Student: A loop proline, flanked by arginine and aspartate, marks the site on bacterial glucose-6-phosphate isomerase that this 65-residue minibinder faces.

The target is: MLMRPFPMNLDFKTGELTPHDRTNIRKLSDMKGMFLDTEAERRILEKGNPLIYSFSEKVLPEENGHLQIATTTIHPGKVGDEYHMTKGHYHRRPDTSEVYLGLEGEGCLLMQTVEGDFESIAIRPGTAAYIPPYWGHRMINTGKTPFIFFAVYPGDAGHNYGDIEKTGFVKILVERDGRPLLVDHPKWKKG

The starting binder is: HNVEKLKKRVGEDLDPEDRRQGEALLAEFERLVDEAEATGTEEADQAAWRAEVKLGAYIERHARR

Here is the predicted structure of the unmutated complex.
């Protein structure tokens, strides 16, 4: 029997996706190895375990020909000078792309290849960003309110976090003098 | 299937130096896939995946469309 078409509703202000099948949460304790300032991270963890971001998914078949659909909310804040951000990942099937659409708040999309190519895109409500095959990607909340975006990607794309956990991103985004500034990651190595 | 696509691309009309580079990337990818299948460790799987990404990206950079 063929899957029947169905609607979904997306609240642009809250990022609520209705229906959705699951919501995943990333607290600071789930972000080990991602933020540069480990002393600041340790101090924050001593006082609590703040939510960094969450994402809600409509789970569709993980097969070629289908799409996955999600919204993500990144809460404002910093670990040291680094803004709150997603873990960052490549697709498990590296020859697959993705589209992000900004819904609310302000952010920055960082993209890189394993060879060290790097690009960034400022994201505001209405910004659609195309993430080509082979580009790892990370979204960052540069504002003082929740940053919300919508994502669509191939059903069998999957996620690979392991490369970024080892090498980091080519550049990181820090707050300097009250403004976002891209700086080279001091530990990034062309692997 | 991805391996077959990559092998086909490496064999196309590239200059000799690009062809040697592509063949080296393909050989490394195949070696790491074999190692991952033999050991089953996450470290070996990750290495094979990274080699796939390098080969695929290399082909995309050098392909004429």
């Amino acid at each position: 029997m063929l899957m029947r078409p169905f609607p979904m509703n997306l609240d642009f202000k809250t990022g609520e996706l209705t229906p959705h099948d699951r919501t995943n949460i990333r607290k600071l304790s789930d972000m080990k190895g991602m933020f540069l300032d480990t002393e600041a991270e340790r101090r924050i963890l001593e006082k609590g375990n703040p939510l960094i971001y969450s994402f809600s998914e409509k789970v569709l078949p993980e097969e070629n020909g289908h799409l996955q659909i999600a919204t993500t909310t990144i809460h404002p804040g910093k670990v040291g000078d680094e803004y709150h951000m997603t873990k960052g990942h490549y697709h498990r099937r590296p020859d697959t792309s993705e589209v992000y659409l900004g819904l609310e708040g302000e952010g920055c999309l960082l993209m890189q290849t394993v060879e060290g190519d790097f690009e960034s895109i400022a994201i505001r409500p209405g910004t659609a960003a195309y993430i080509p095959p082979y580009w790892g990607h990370r979204m960052i909340n540069t504002g003082k309110t929740p940053f919300i975006f919508f994502a669509v990607y191939p059903g069998d794309a999957g996620h690979n976090y392991g490369d970024i956990e080892k090498t980091g991103f080519v550049k990181i985004l820090v707050e300097r003098d009250g403004r976002p500034l891209l700086v080279d990651h001091p530990k990034w190595k062309k692997g | 299937h991805n391996v077959e696509k990559l092998k086909k691309r490496v064999g196309e009309d590239l200059d000799p130096e690009d062809r040697r580079q592509g063949e080296a990337l393909l050989a490394e990818f195949e070696r790491l896939v074999d190692e991952a299948e033999a050991t089953g460790t996450e470290e070996a799987d990750q290495a094979a995946w990274r080699a796939e990404v390098k080969l695929g990206a290399y082909i995309e950079r050098h392909a004429r469309r």

How do they meet?

Tutor: Every structure and effect here is a computed prediction, unconfirmed by experiment. The binder uses its third helix. Trp49 lies against target Tyr90, Arg92, Asn160 and Asp163, while Glu52 and Val53 touch that proline, Pro94. Residues numbered 90 and above are always the target's.

Student: In which direction does Glu52Asn + Arg61Gln push binding?

Tutor: Predicted binding stays put. Asn52 only grazes target Pro94, where glutamate rests, and neither residue at binder position 61 has a steady partner. Binder Arg50 lets go of Val114, but new hydrogen bonds to target Asp163 and Tyr134 may compensate. The start remains the working design.

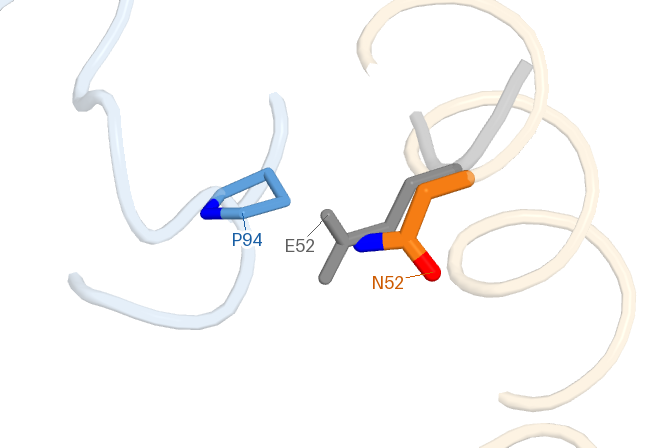
Glu52Asn is shown beside Pro94, with the old side chain gray, the new one orange and target residues blue. Only one of the repeated predictions is pictured each time, with dashes for its possible hydrogen bonds; the text counts only contacts that most of the models share.

Student: Is binding gained or reduced with Glu52Val + Lys54Tyr?

Tutor: Reduced, by prediction. Beforehand, Glu52 rests on target Pro94 and Lys54 skims Val114, Glu115 and Gly191. The mutant cannot be placed reliably, so its contacts offer no explanation.

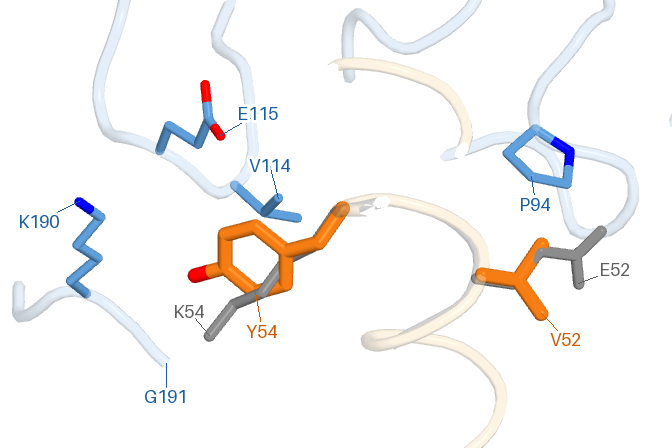
Glu52Val + Lys54Tyr appears with target Pro94, Val114 and Glu115.

Student: Is Glu52Phe + Val53Phe expected to keep, gain or lose binding?

Tutor: It is likely to lose binding. Both original residues touch target Pro94, and Val53 also meets Val114. Two aromatic rings may crowd that patch, though the mutant's placement is too uncertain to tell.

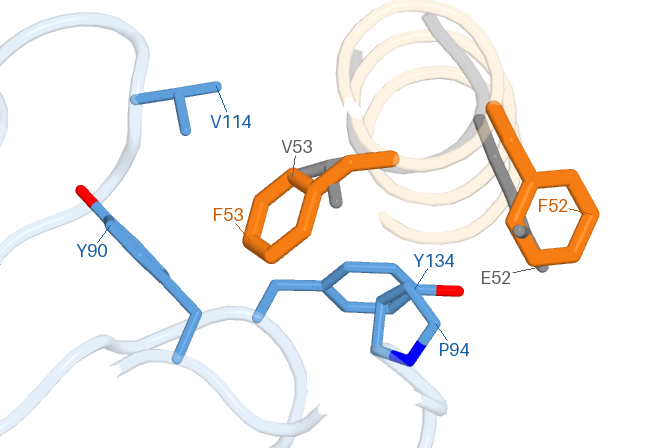
Glu52Phe + Val53Phe appears with target Tyr90, Pro94, Val114 and Tyr134.

Student: If we introduce Arg50Lys, should the binder improve?

Tutor: No, expect no meaningful change. Lysine keeps the salt bridge to target Asp163 and trades a backbone hydrogen bond at Val114 for one at Gly191. The shared positive charge seems sufficient. The working design keeps arginine.

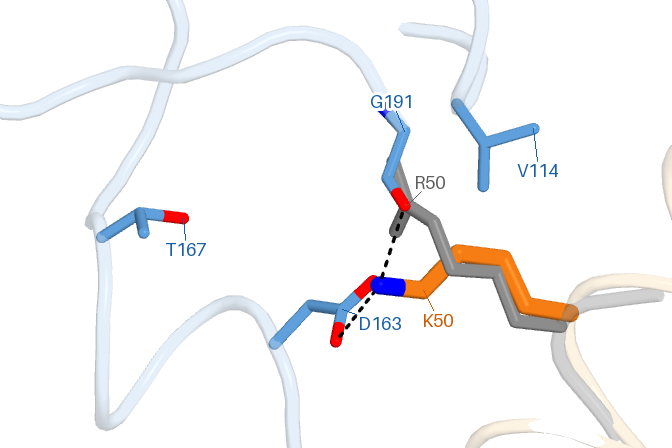
Arg50Lys is drawn with target Val114, Asp163 and Gly191.

Student: What happens to binding if we go with Gln46Tyr + Val53Ser?

Tutor: It is predicted to improve, and this becomes the working design. Gln46 hydrogen-bonds to target Asn160, whereas Tyr46 bonds to Asp163 and leans on Lys166. Ser53 keeps Val114 but leaves Pro94, and binder Trp49 now reaches both, perhaps because serine makes room. Binder Lys5 also gains a salt bridge to Asp95. Neither substitution can be credited alone.

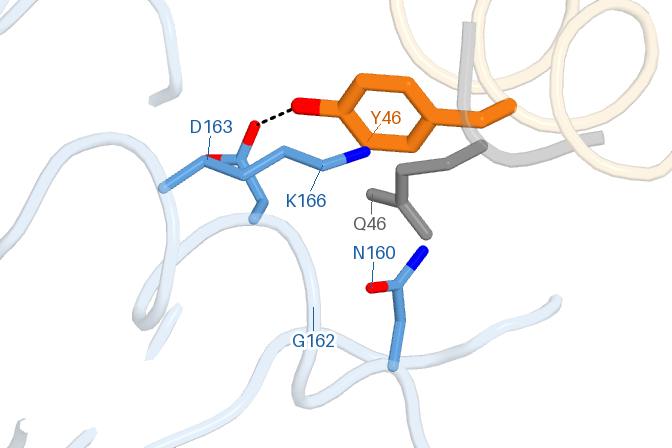
Gln46Tyr is shown with target Asn160, Asp163 and Lys166.

Student: Which way does Glu52Tyr push binding?

Tutor: Downward, in the prediction. Glu52 sits near the like-charged target Asp95, while tyrosine hydrogen-bonds to that aspartate and keeps Pro94. That looks attractive, but binder Lys5 loses its salt bridge to Asp95, which may cost more than the new bond returns.

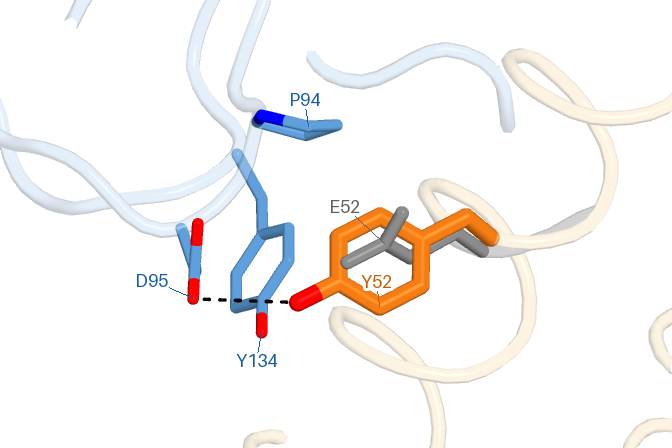
Glu52Tyr appears with target Pro94, Asp95 and Tyr134.

Student: Is binding gained or reduced with Arg50Trp?

Tutor: Modelled binding is reduced. Arginine pairs with target Asp163 and hydrogen-bonds to the backbones of Val114 and Lys190. Tryptophan lies against Val114, Asp163 and Gly191 without those bonds. Since lysine is tolerated here, the missing charge is a plausible cause.

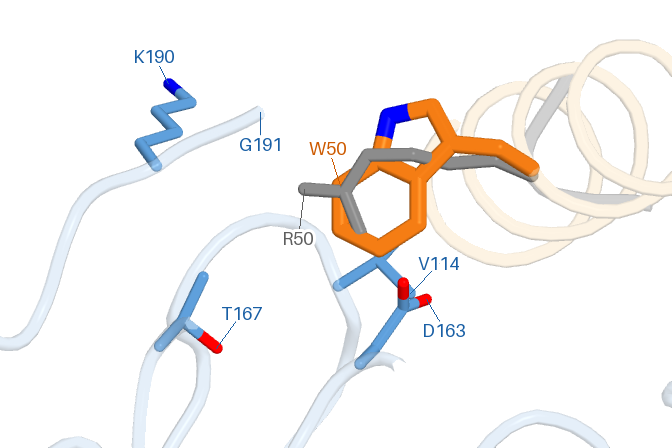
Arg50Trp is drawn with target Val114, Asp163, Lys190 and Gly191.

Student: Should Trp49Lys + Ala57Asp keep, gain or lose binding?

Tutor: It is likely to lose a great deal, and no dependable bound arrangement emerges. Trp49 spreads across the site and hydrogen-bonds to the backbones of target His91 and Arg92, a fit that slender, charged lysine probably cannot copy. Ala57 only brushes Tyr134, but an acid there could also contribute.

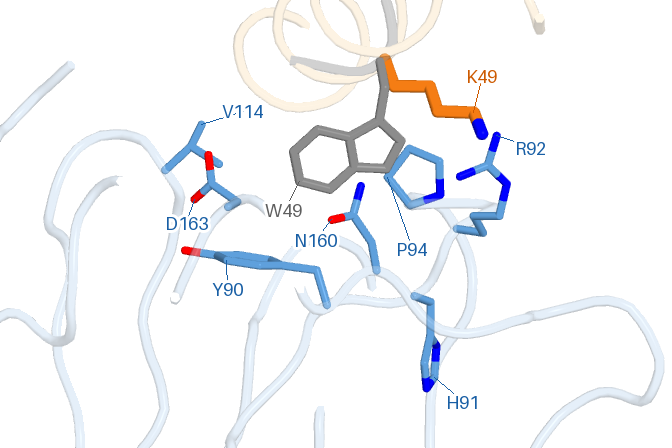
Trp49Lys is laid onto the earlier design's pose, among target Tyr90, His91, Arg92 and Pro94.

Student: If we introduce Arg61Tyr, should we expect improvement?

Tutor: No, expect a decline. In the working design, Arg61 forms a salt bridge with target Asp117, and neutral tyrosine finds no lasting contact. The starting design lacks that bridge, which may explain why glutamine is tolerated in the earlier mutant.

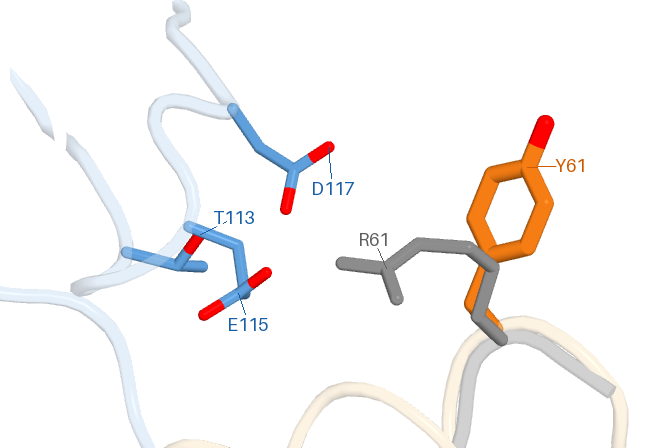
Arg61Tyr appears with target Thr113, Glu115 and Asp117.

Student: What happens with Val3Ile + Tyr46Gln?

Tutor: Computed binding improves, and both substitutions enter the working design. The restored glutamine gives up tyrosine's packing, but its amide hydrogen-bonds to both target Asn160 and Asp163. Binder position 3, in the first helix, has no steady target contact either way, though an indirect effect is possible. The earlier gain evidently survives without Tyr46.

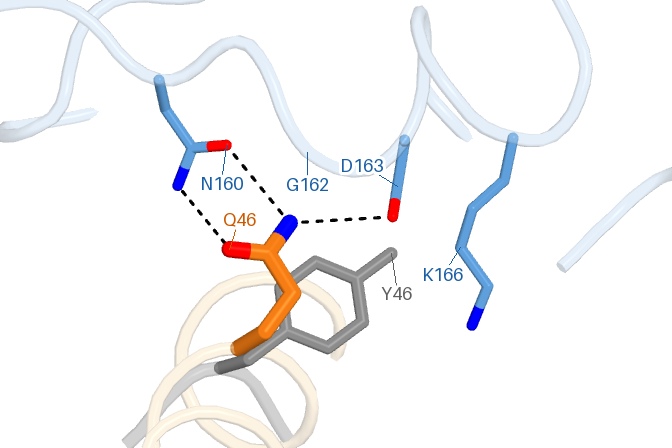
Tyr46Gln is shown with target Asn160, Asp163 and Lys166.

Student: In which direction does Ala47Ile + Gly56Ala move binding?

Tutor: Sharply downward, as modelled. Binder position 47 has no steady partner before or after, and Ala56 settles on target Tyr134, which glycine only grazes. Meanwhile binder Gln46 loses its bond to Asp163, Lys54 its salt bridge to Glu115, and Glu60 its contact with Tyr134. Added bulk at either position may shift how the helix sits.

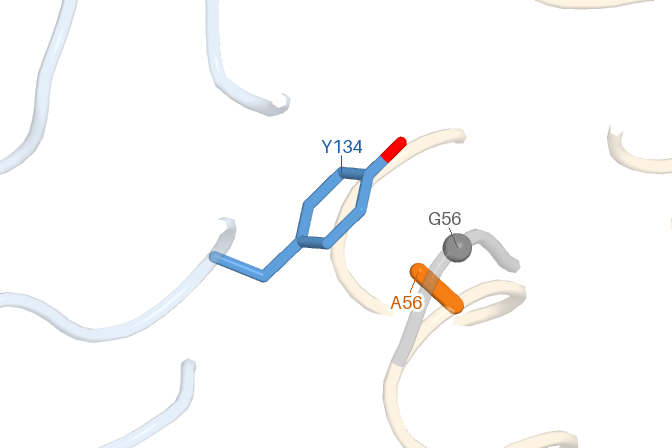
Gly56Ala is drawn beside target Tyr134.

Student: Is binding gained or reduced with Ser53Gln + Lys54Arg?

Tutor: It is predicted to be reduced. Gln53 adds target Pro94 and Tyr134 to serine's contact with Val114. Arg54 keeps the Glu115 salt bridge but loses lysine's packing against Val114 and Glu115. The contacts do not settle the cause, but touching more of the target is no guarantee of improvement.

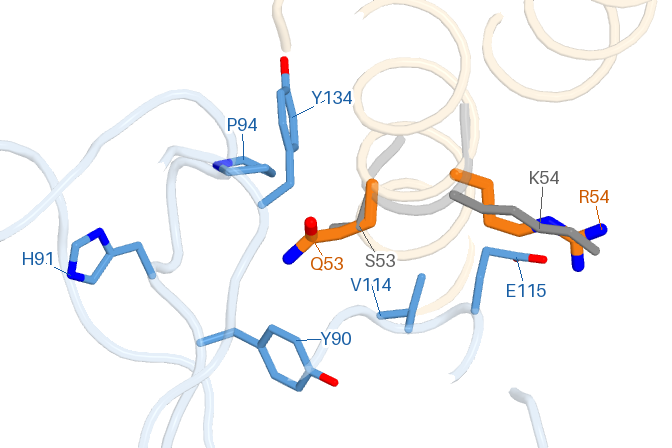
Ser53Gln + Lys54Arg appears with target Pro94, Val114, Glu115 and Tyr134.

Student: Is the Ala57Leu mutant expected to keep, gain or lose binding?

Tutor: It is likely to gain binding, and becomes the working design. Alanine reaches only target Tyr134, whereas leucine also lies against Thr113 and Glu115. Its branched, nonpolar side chain seems to fill that surface well enough to outweigh the lost salt bridge between binder Lys54 and Glu115.

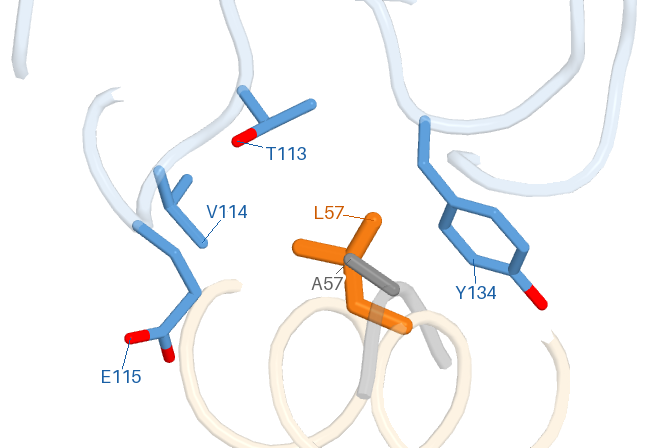
Ala57Leu is shown with target Thr113, Glu115 and Tyr134.

Student: If we introduce Trp49Arg, should the binder improve?

Tutor: No, expect a steep decline. Tryptophan's contacts with target Tyr90, Arg92, Pro94, Val114 and Asn160 disappear, along with its backbone hydrogen bonds, and arginine brings a positive charge near Arg92. Binder Asn2 and Lys5 also lose Asp95, and Gln46 loses Asn160, suggesting that the ring helps hold the wider interface in place.

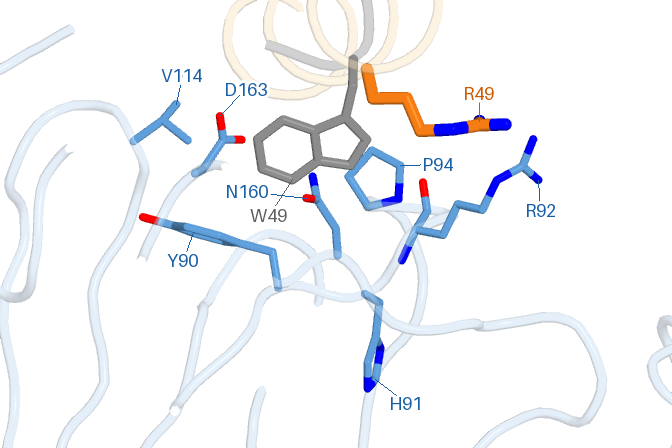
Trp49Arg is drawn among target Tyr90, His91, Arg92, Pro94 and Asn160.

Student: What happens if we go with Glu52Asp + Leu57His?

Tutor: Predicted binding gets much weaker. Asp52 still touches target Pro94. His57 keeps Thr113 and Glu115 and adds a hydrogen bond to Asp117, but loses leucine's contact with Tyr134. That loss may matter, although the shorter acid could share the blame.

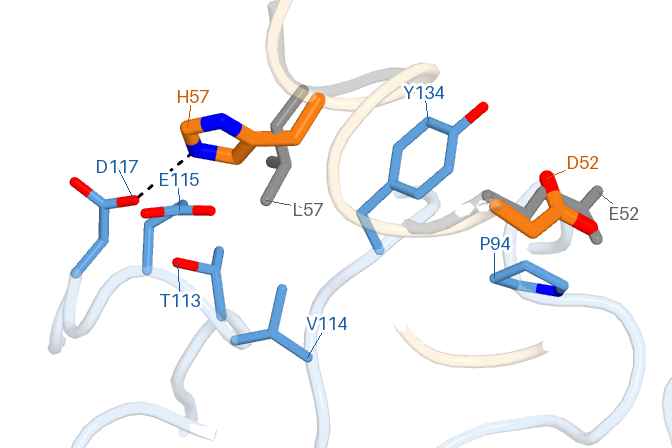
Glu52Asp + Leu57His appears with target Pro94, Thr113, Asp117 and Tyr134.

Student: Which way does Lys5Tyr + Leu57His push binding?

Tutor: Far downward, by prediction. Tyr5 forfeits lysine's salt bridge to target Asp95 and finds no steady replacement, while His57 again trades Tyr134 for Asp117. Two large declines make histidine suspect, but neither mutant isolates it.

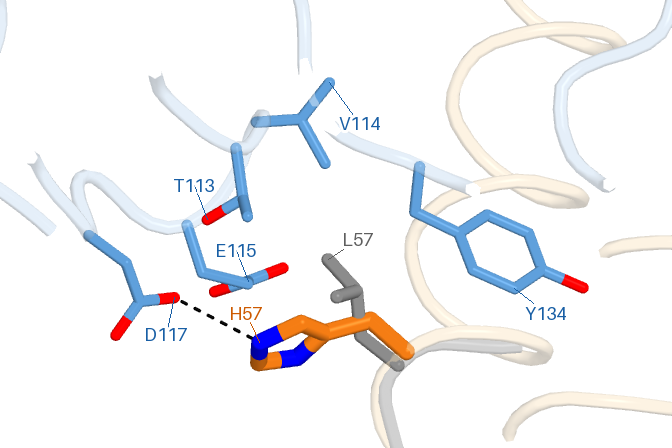
Leu57His is shown with target Thr113, Glu115, Asp117 and Tyr134.

Student: Which design comes out best overall?

Tutor: The one carrying Val3Ile + Val53Ser + Ala57Leu. Its predicted binding is far better than the start's, and its interface is modelled with confidence.

Its sequence is: HNIEKLKKRVGEDLDPEDRRQGEALLAEFERLVDEAEATGTEEADQAAWRAESKLGLYIERHARR

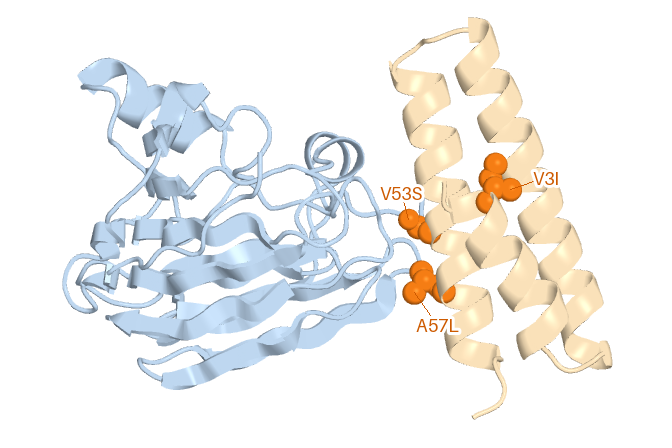
The whole final complex shows the target in pale blue and the binder in pale orange, with side chains that differ from the start as orange spheres.

Student: What does this target want from a binder?

Tutor: The predictions favor tryptophan at binder position 49, against the target loop from Tyr90 to Pro94, and leucine at 57, spanning Thr113, Glu115 and Tyr134. Around them, they favor positive side chains facing the target's aspartates: Lys5 at Asp95, arginine or lysine at 50 for Asp163, and Arg61 at Asp117. Glutamine at 46 and a small serine at 53 also appear suitable, on the weaker evidence of paired substitutions.

They disfavor a positive residue in place of Trp49, and aromatic rings at binder positions 50, 52 or 61, where salt bridges are lost directly or nearby. More tentatively, they disfavor histidine or aspartate at 57, larger residues at 53, and added bulk at 47 and 56 together.